# A helical minibinder against a Bacteroidota phage tail protein

The starting design is a 63-residue minibinder that lays two helices against a phage tail protein from Bacteroidota. All structures and binding outcomes here are computational estimates, and none has been measured.

Target sequence: MKKENLPQDESALKNVTREVCYVKNNDGKYEKGLSSGWQVKADALSEAWEEIYRKAEEAAEEVTKNTKSPIYFFMIVNLMDIPTLSGYTGFWMITIKRHFKPGVFKKLSDRKLEKYASAFKISIEELKQFNGADFNQYIKN

Starting design: DSLEELMEDLPEAFKELYEFLKKIKESGELTIEDIKRIISALEEFVEILEDIKKEIERLEENQ

The binder gathers Leu17, Phe20, Arg37 and Ala41 around the target's Trp92, while its Glu16 hydrogen-bonds to the target backbone at Met93 and Ile94. Further along, binder carboxylates meet the target's basic patch of Lys97, Arg98 and Lys101.

## The N-terminus and the Trp92 surroundings

Round 1 makes D1E and I48V, and modelling suggests a large loss of affinity. Binder Asp1, in the N-terminal loop, pairs with target Lys101, and Ile48 on helix 2 rests against target Arg98. The variant cannot be placed reliably, so neither replacement can be singled out.

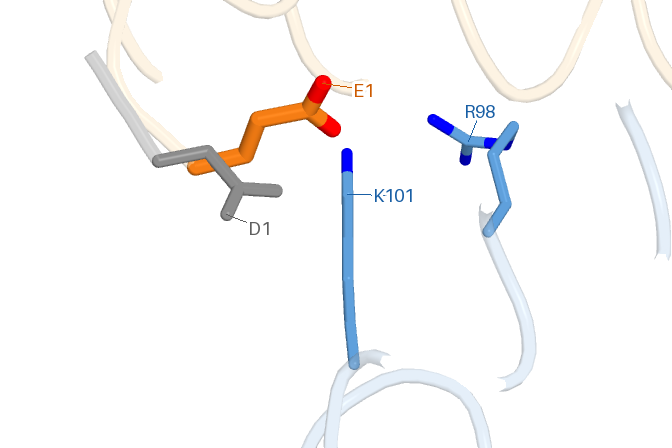
D1E near target Arg98 and Lys101, with the variant laid onto the earlier pose, the old side chain gray, the new orange and target residues blue. In every panel, a dashed line is a polar contact in that particular model; the text counts only contacts that most of the models share.

With E19D and R37H in round 2, the binder is predicted to grip better. Position 19 makes no lasting contact either way. His37 gives up arginine's hydrogen bond to the target's Gly90 backbone, keeps the packing and backbone bond with Trp92, and adds a hydrogen bond to that residue. This points to histidine without isolating it. Both replacements enter the working design.

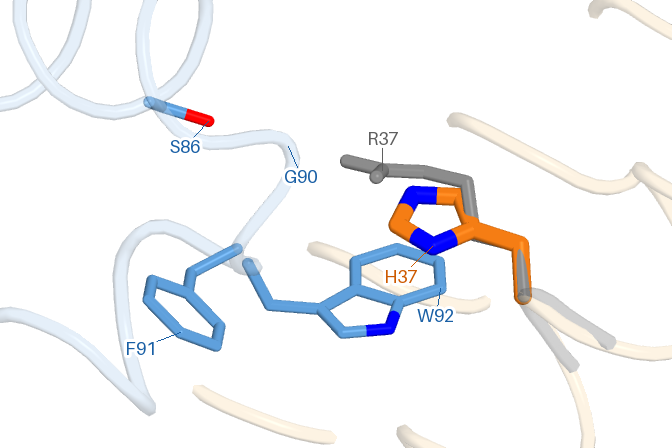
R37H beside target Ser86, Gly90, Phe91 and Trp92.

Round 3 tries F20R and D51N, which I expect from the modelling to weaken binding greatly. No dependable pose emerges. A charge replaces the ring lying against target Trp92, and a neutral amide replaces an acid paired with target Arg98; either could be costly.

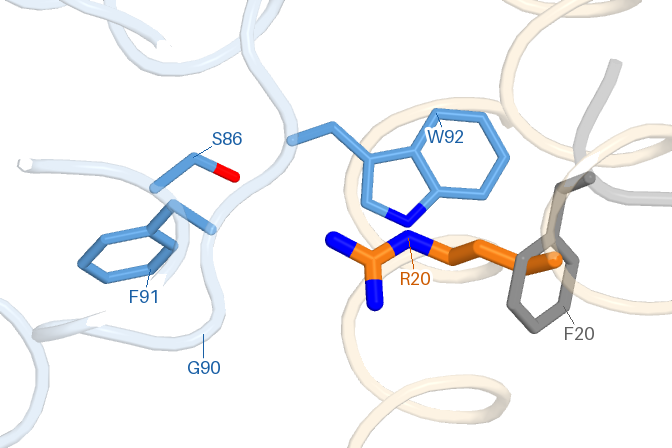
F20R beside target Ser86, Gly90, Phe91 and Trp92.

## Along Met93, Ile94 and Thr95

In round 4, the predicted outcome of E44D is a large loss of binding. Binder Glu44, on helix 2, reaches both Thr95 and Arg98 of the target. Aspartate, a methylene shorter, holds Thr95 but lets go of Arg98. The binder's Asp9 also loses Arg98, and its Glu12 comes off target Ile94.

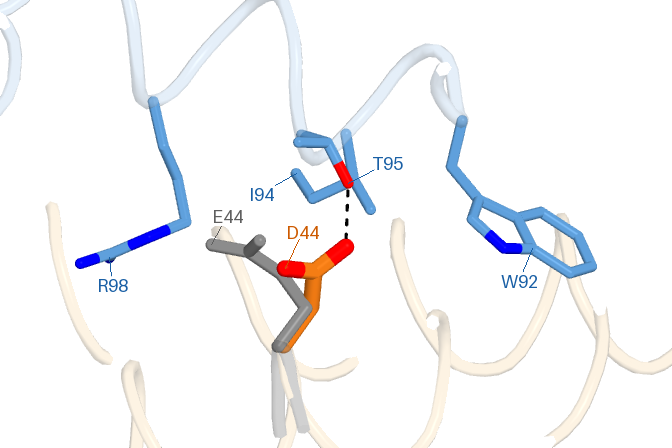
E44D among target Trp92, Ile94, Thr95 and Arg98.

Round 5 combines F20Y with E44D, and modelling suggests lower affinity than the working design. Tyr20 lies against target Trp92 as phenylalanine does. The losses of round 4 recur, but binder Glu47 now pairs with Arg98, which may explain why the drop is milder with tyrosine present.

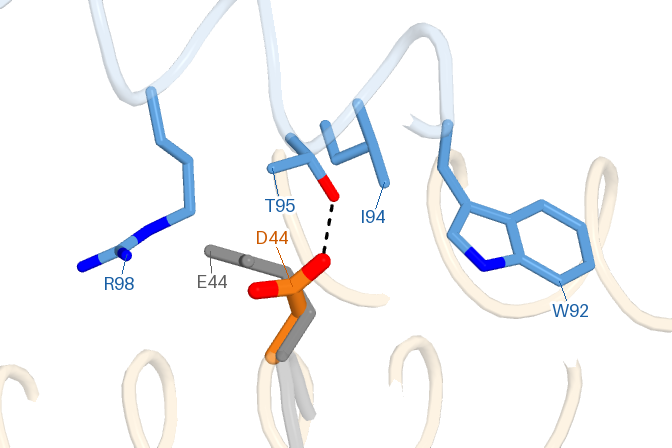
E44D with target Trp92, Ile94, Thr95 and Arg98.

With E16V and H37F in round 6, the predicted grip is far worse, and the binder has no convincing placement. Valine cannot accept hydrogen bonds from the target backbone as Glu16 does, and phenylalanine lacks histidine's polar nitrogens beside Trp92. Both may contribute.

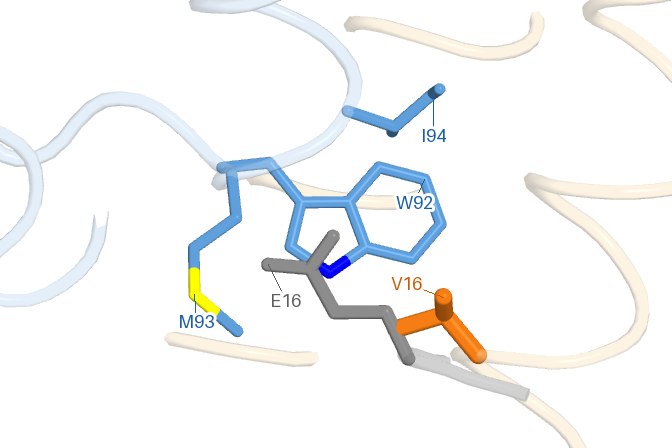
E16V beside target Trp92, Met93 and Ile94.

## The basic patch and its neighbours

Round 7 brings E12R and E47L, and my expectation is much weaker binding. On helix 1, a salt bridge to target Lys97 becomes a meeting of positive charges, while Leu47 settles against target Arg98. Other pairs reshuffle: binder Asp9 loses Arg98 and Lys101, as Glu5 picks up Lys97 and Asp51 picks up Lys101. Repulsion is a plausible cause, though not an isolated one.

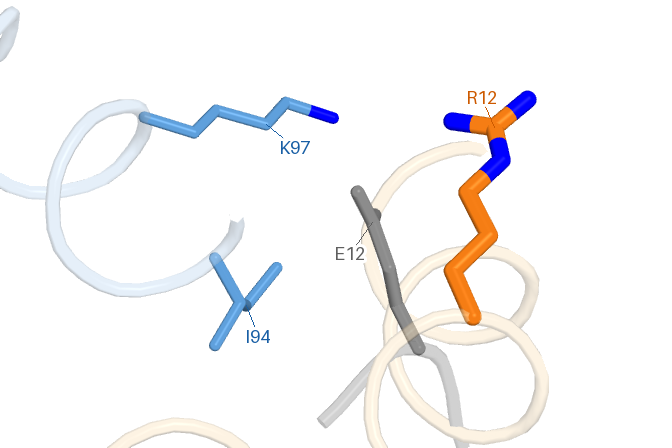
E12R beside target Ile94 and Lys97.

The computed outcome of I48M, in round 8, is a large loss of binding. Methionine contacts target Ile94 instead of Arg98, and binder Asp9 loses its bridge to that arginine. The branched isoleucine may help hold Arg98 where acids can reach it.

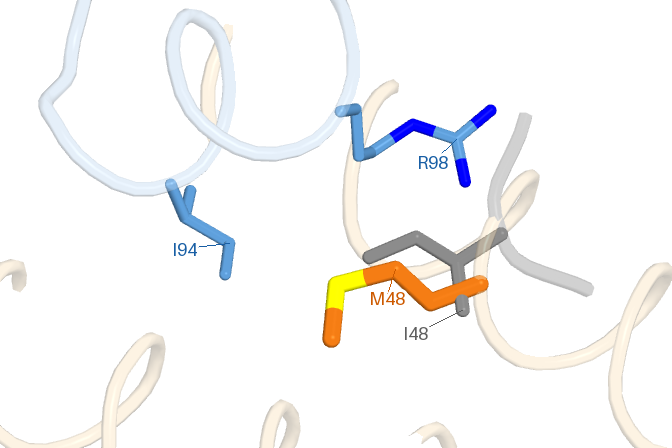
I48M with target Ile94 and Arg98.

Round 9 makes L6D and A41W, and modelling suggests a gain in affinity. Leu6 on helix 1 only grazes target Arg98 and Lys101, whereas aspartate forms a salt bridge with Lys101, although binder Asp1 stops leaning on that lysine. Trp41 meets target Trp92 as alanine did, with more surface to offer. Either could help, and both join the working design.

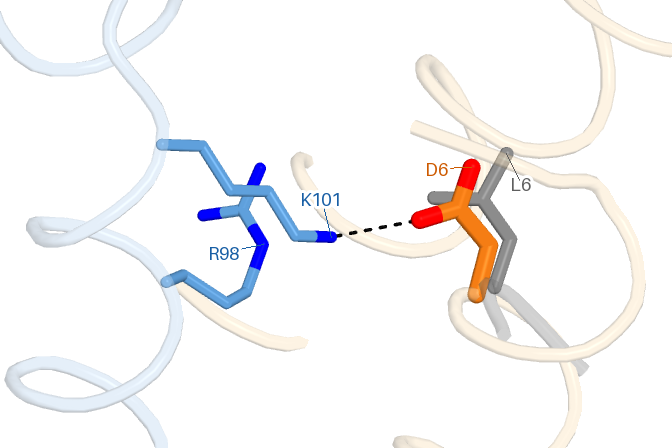
L6D beside target Arg98 and Lys101.

With E44K and E47I in round 10, the modelled grip is far worse. Both glutamates pair with target Arg98 in the working design. The variant adopts a different pose, with Lys44 against target Ser86, Phe91 and Trp92, and Ile47 against Gly90. Removing these acids and facing an arginine with a lysine probably disfavors the original seating.

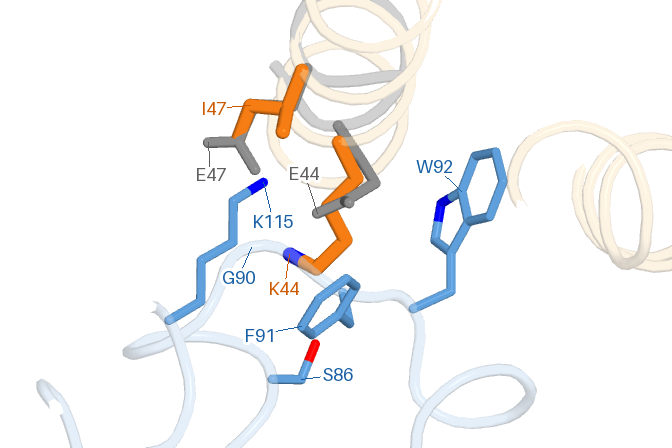
E44K and E47I with target Ser86, Gly90, Phe91, Trp92 and Lys115, the old binder laid onto the new pose.

Round 11 tries D9P and E44N, which I expect to weaken binding severely. In the working design, Asp9 touches target Ile94 and bridges Lys97 and Lys101, while Glu44 holds Thr95 and Arg98. The variant has no trustworthy pose, but it lacks both charges, and proline may disturb helix 1.

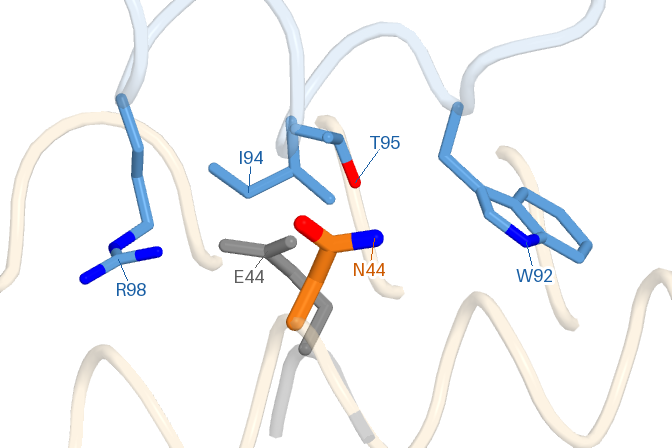
E44N near target Trp92, Ile94, Thr95 and Arg98, the variant laid onto the earlier pose.

## Between Trp92 and Arg98

For round 12, the predicted outcome of L17R and E47D is a large loss of binding, with the pose left uncertain. Arginine puts a charge where binder Leu17 skims target Trp92, and Asp47 may fall short of Arg98. Their effects cannot be separated.

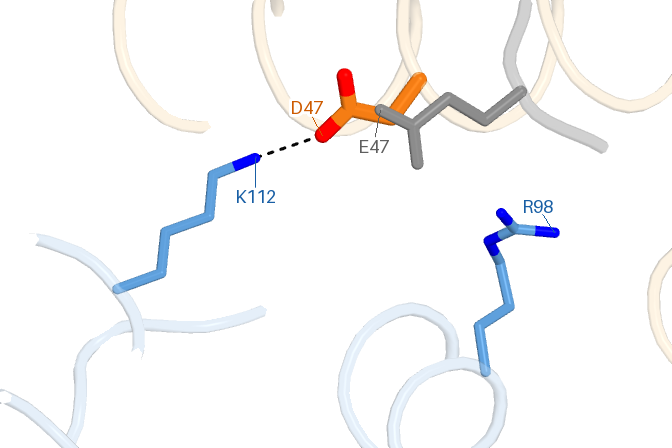
E47D with target Arg98 and Lys112.

Round 13 pairs E16V with I48W, and modelling suggests that affinity falls steeply. No reliable complex forms. Valine again removes the carboxylate that binds the target backbone, and tryptophan may be too bulky for isoleucine's place against target Arg98.

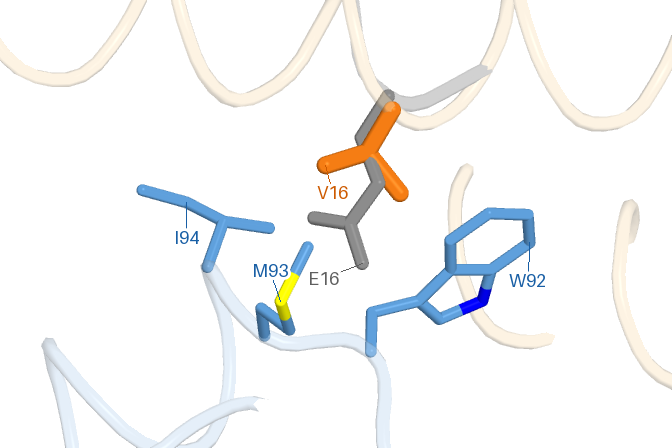
E16V near target Trp92, Met93 and Ile94, the variant laid onto the earlier pose.

With E16K alone in round 14, the binder is predicted to grip far worse and finds no settled position. This isolates position 16. Backbone amides such as those of target Met93 and Ile94 suit a hydrogen-bond acceptor, so I infer that lysine, a donor, cannot stand in for glutamate.

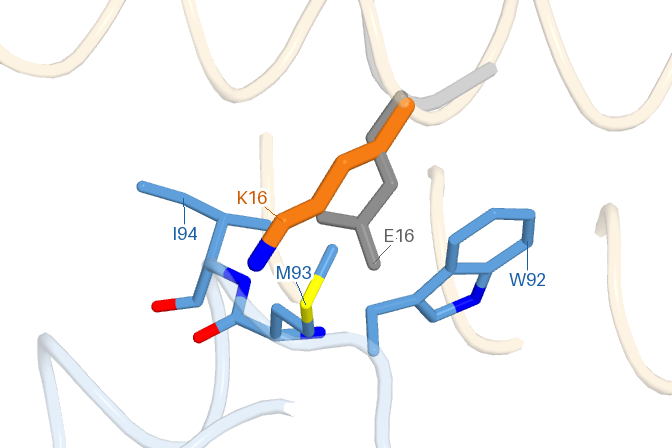
E16K near target Trp92, Met93 and Ile94, the variant laid onto the earlier pose.

Round 15 makes L17W, and the expectation is much weaker binding. Tryptophan, like leucine, only brushes target Trp92, so the contacts do not explain the result.

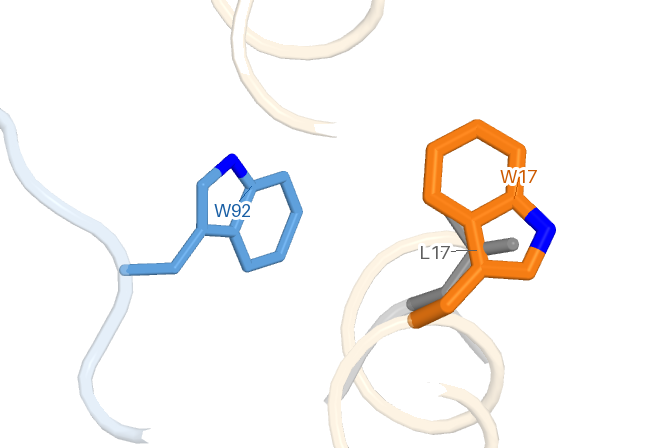
L17W beside target Trp92.

The computed outcome of D6F and L17Y, in round 16, is a large loss of binding. Tyr17 does lie against target Trp92, but Phe6 forfeits the Lys101 bridge and finds no lasting partner. Binder Asp9 also loses Lys101, and the hydrogen bonds from Glu16 to target Ile94 and from Glu44 to target Thr95 disappear. The added packing apparently cannot repay these polar losses.

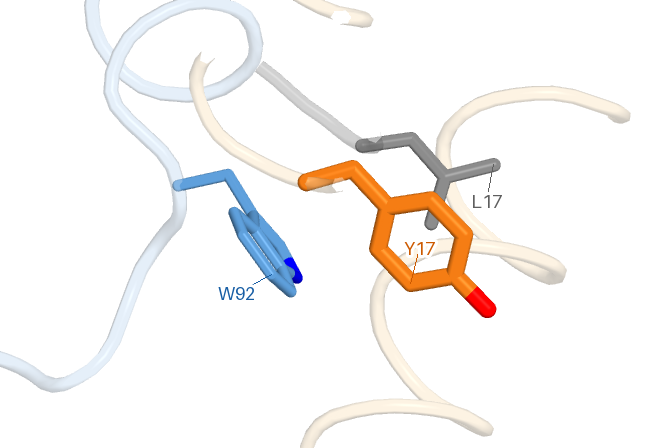
L17Y beside target Trp92.

Round 17 returns to E44D, and modelling suggests a gain in affinity, so it enters the working design. As in round 4, Asp44 keeps target Thr95 and releases Arg98, but the binder now carries L6D and A41W. In this complex its Asp6, Asp9 and Asp51 all pair with Arg98, which may make glutamate's longer reach unnecessary.

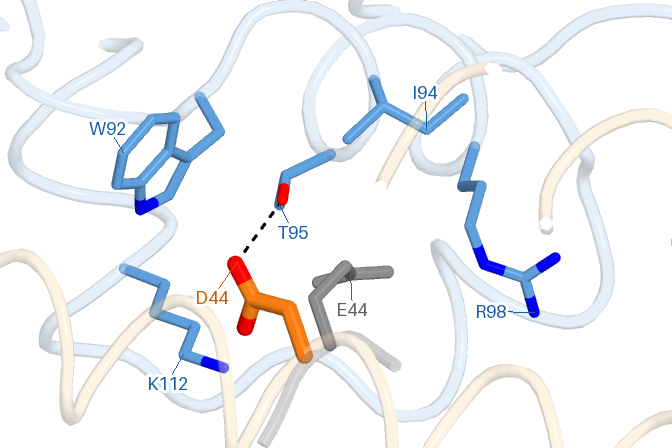
E44D among target Trp92, Ile94, Thr95, Arg98 and Lys112.

## The whole interface

The best design carries L6D, E19D, R37H, A41W and E44D. It has a confidently modelled interface and is predicted to bind far better than the start.

Final design: DSLEEDMEDLPEAFKELYDFLKKIKESGELTIEDIKHIISWLEDFVEILEDIKKEIERLEENQ

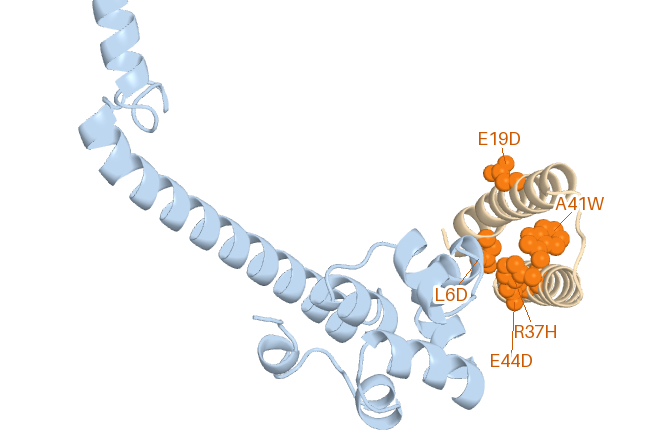
The final complex, with the target pale blue, the binder pale orange and side chains that differ from the start as orange spheres.

The predictions favor a binder that surrounds target Trp92 with rings, here Phe20, His37 and Trp41, alongside a hydrogen bond from Ser40, though His37 and Trp41 each arrived with another replacement. They also favor glutamate at 16 for the target's Met93 and Ile94 backbone, leucine at 17, and isoleucine at 48 against Arg98.

Opposite the target's lysines and Arg98, the preferred design has acids at 6, 9, 12, 47 and 51. Position 44 takes an acid that hydrogen-bonds to target Thr95, with aspartate favored only once Asp6 and Trp41 are present, so a rejected replacement can merit another try after its surroundings change.

Every variant that puts a positive charge at 12, 16, 17, 20 or 44, enlarges 17 or 48, or trades an interface acid for a neutral residue is predicted to bind much worse, although many of those replacements were tested only in pairs.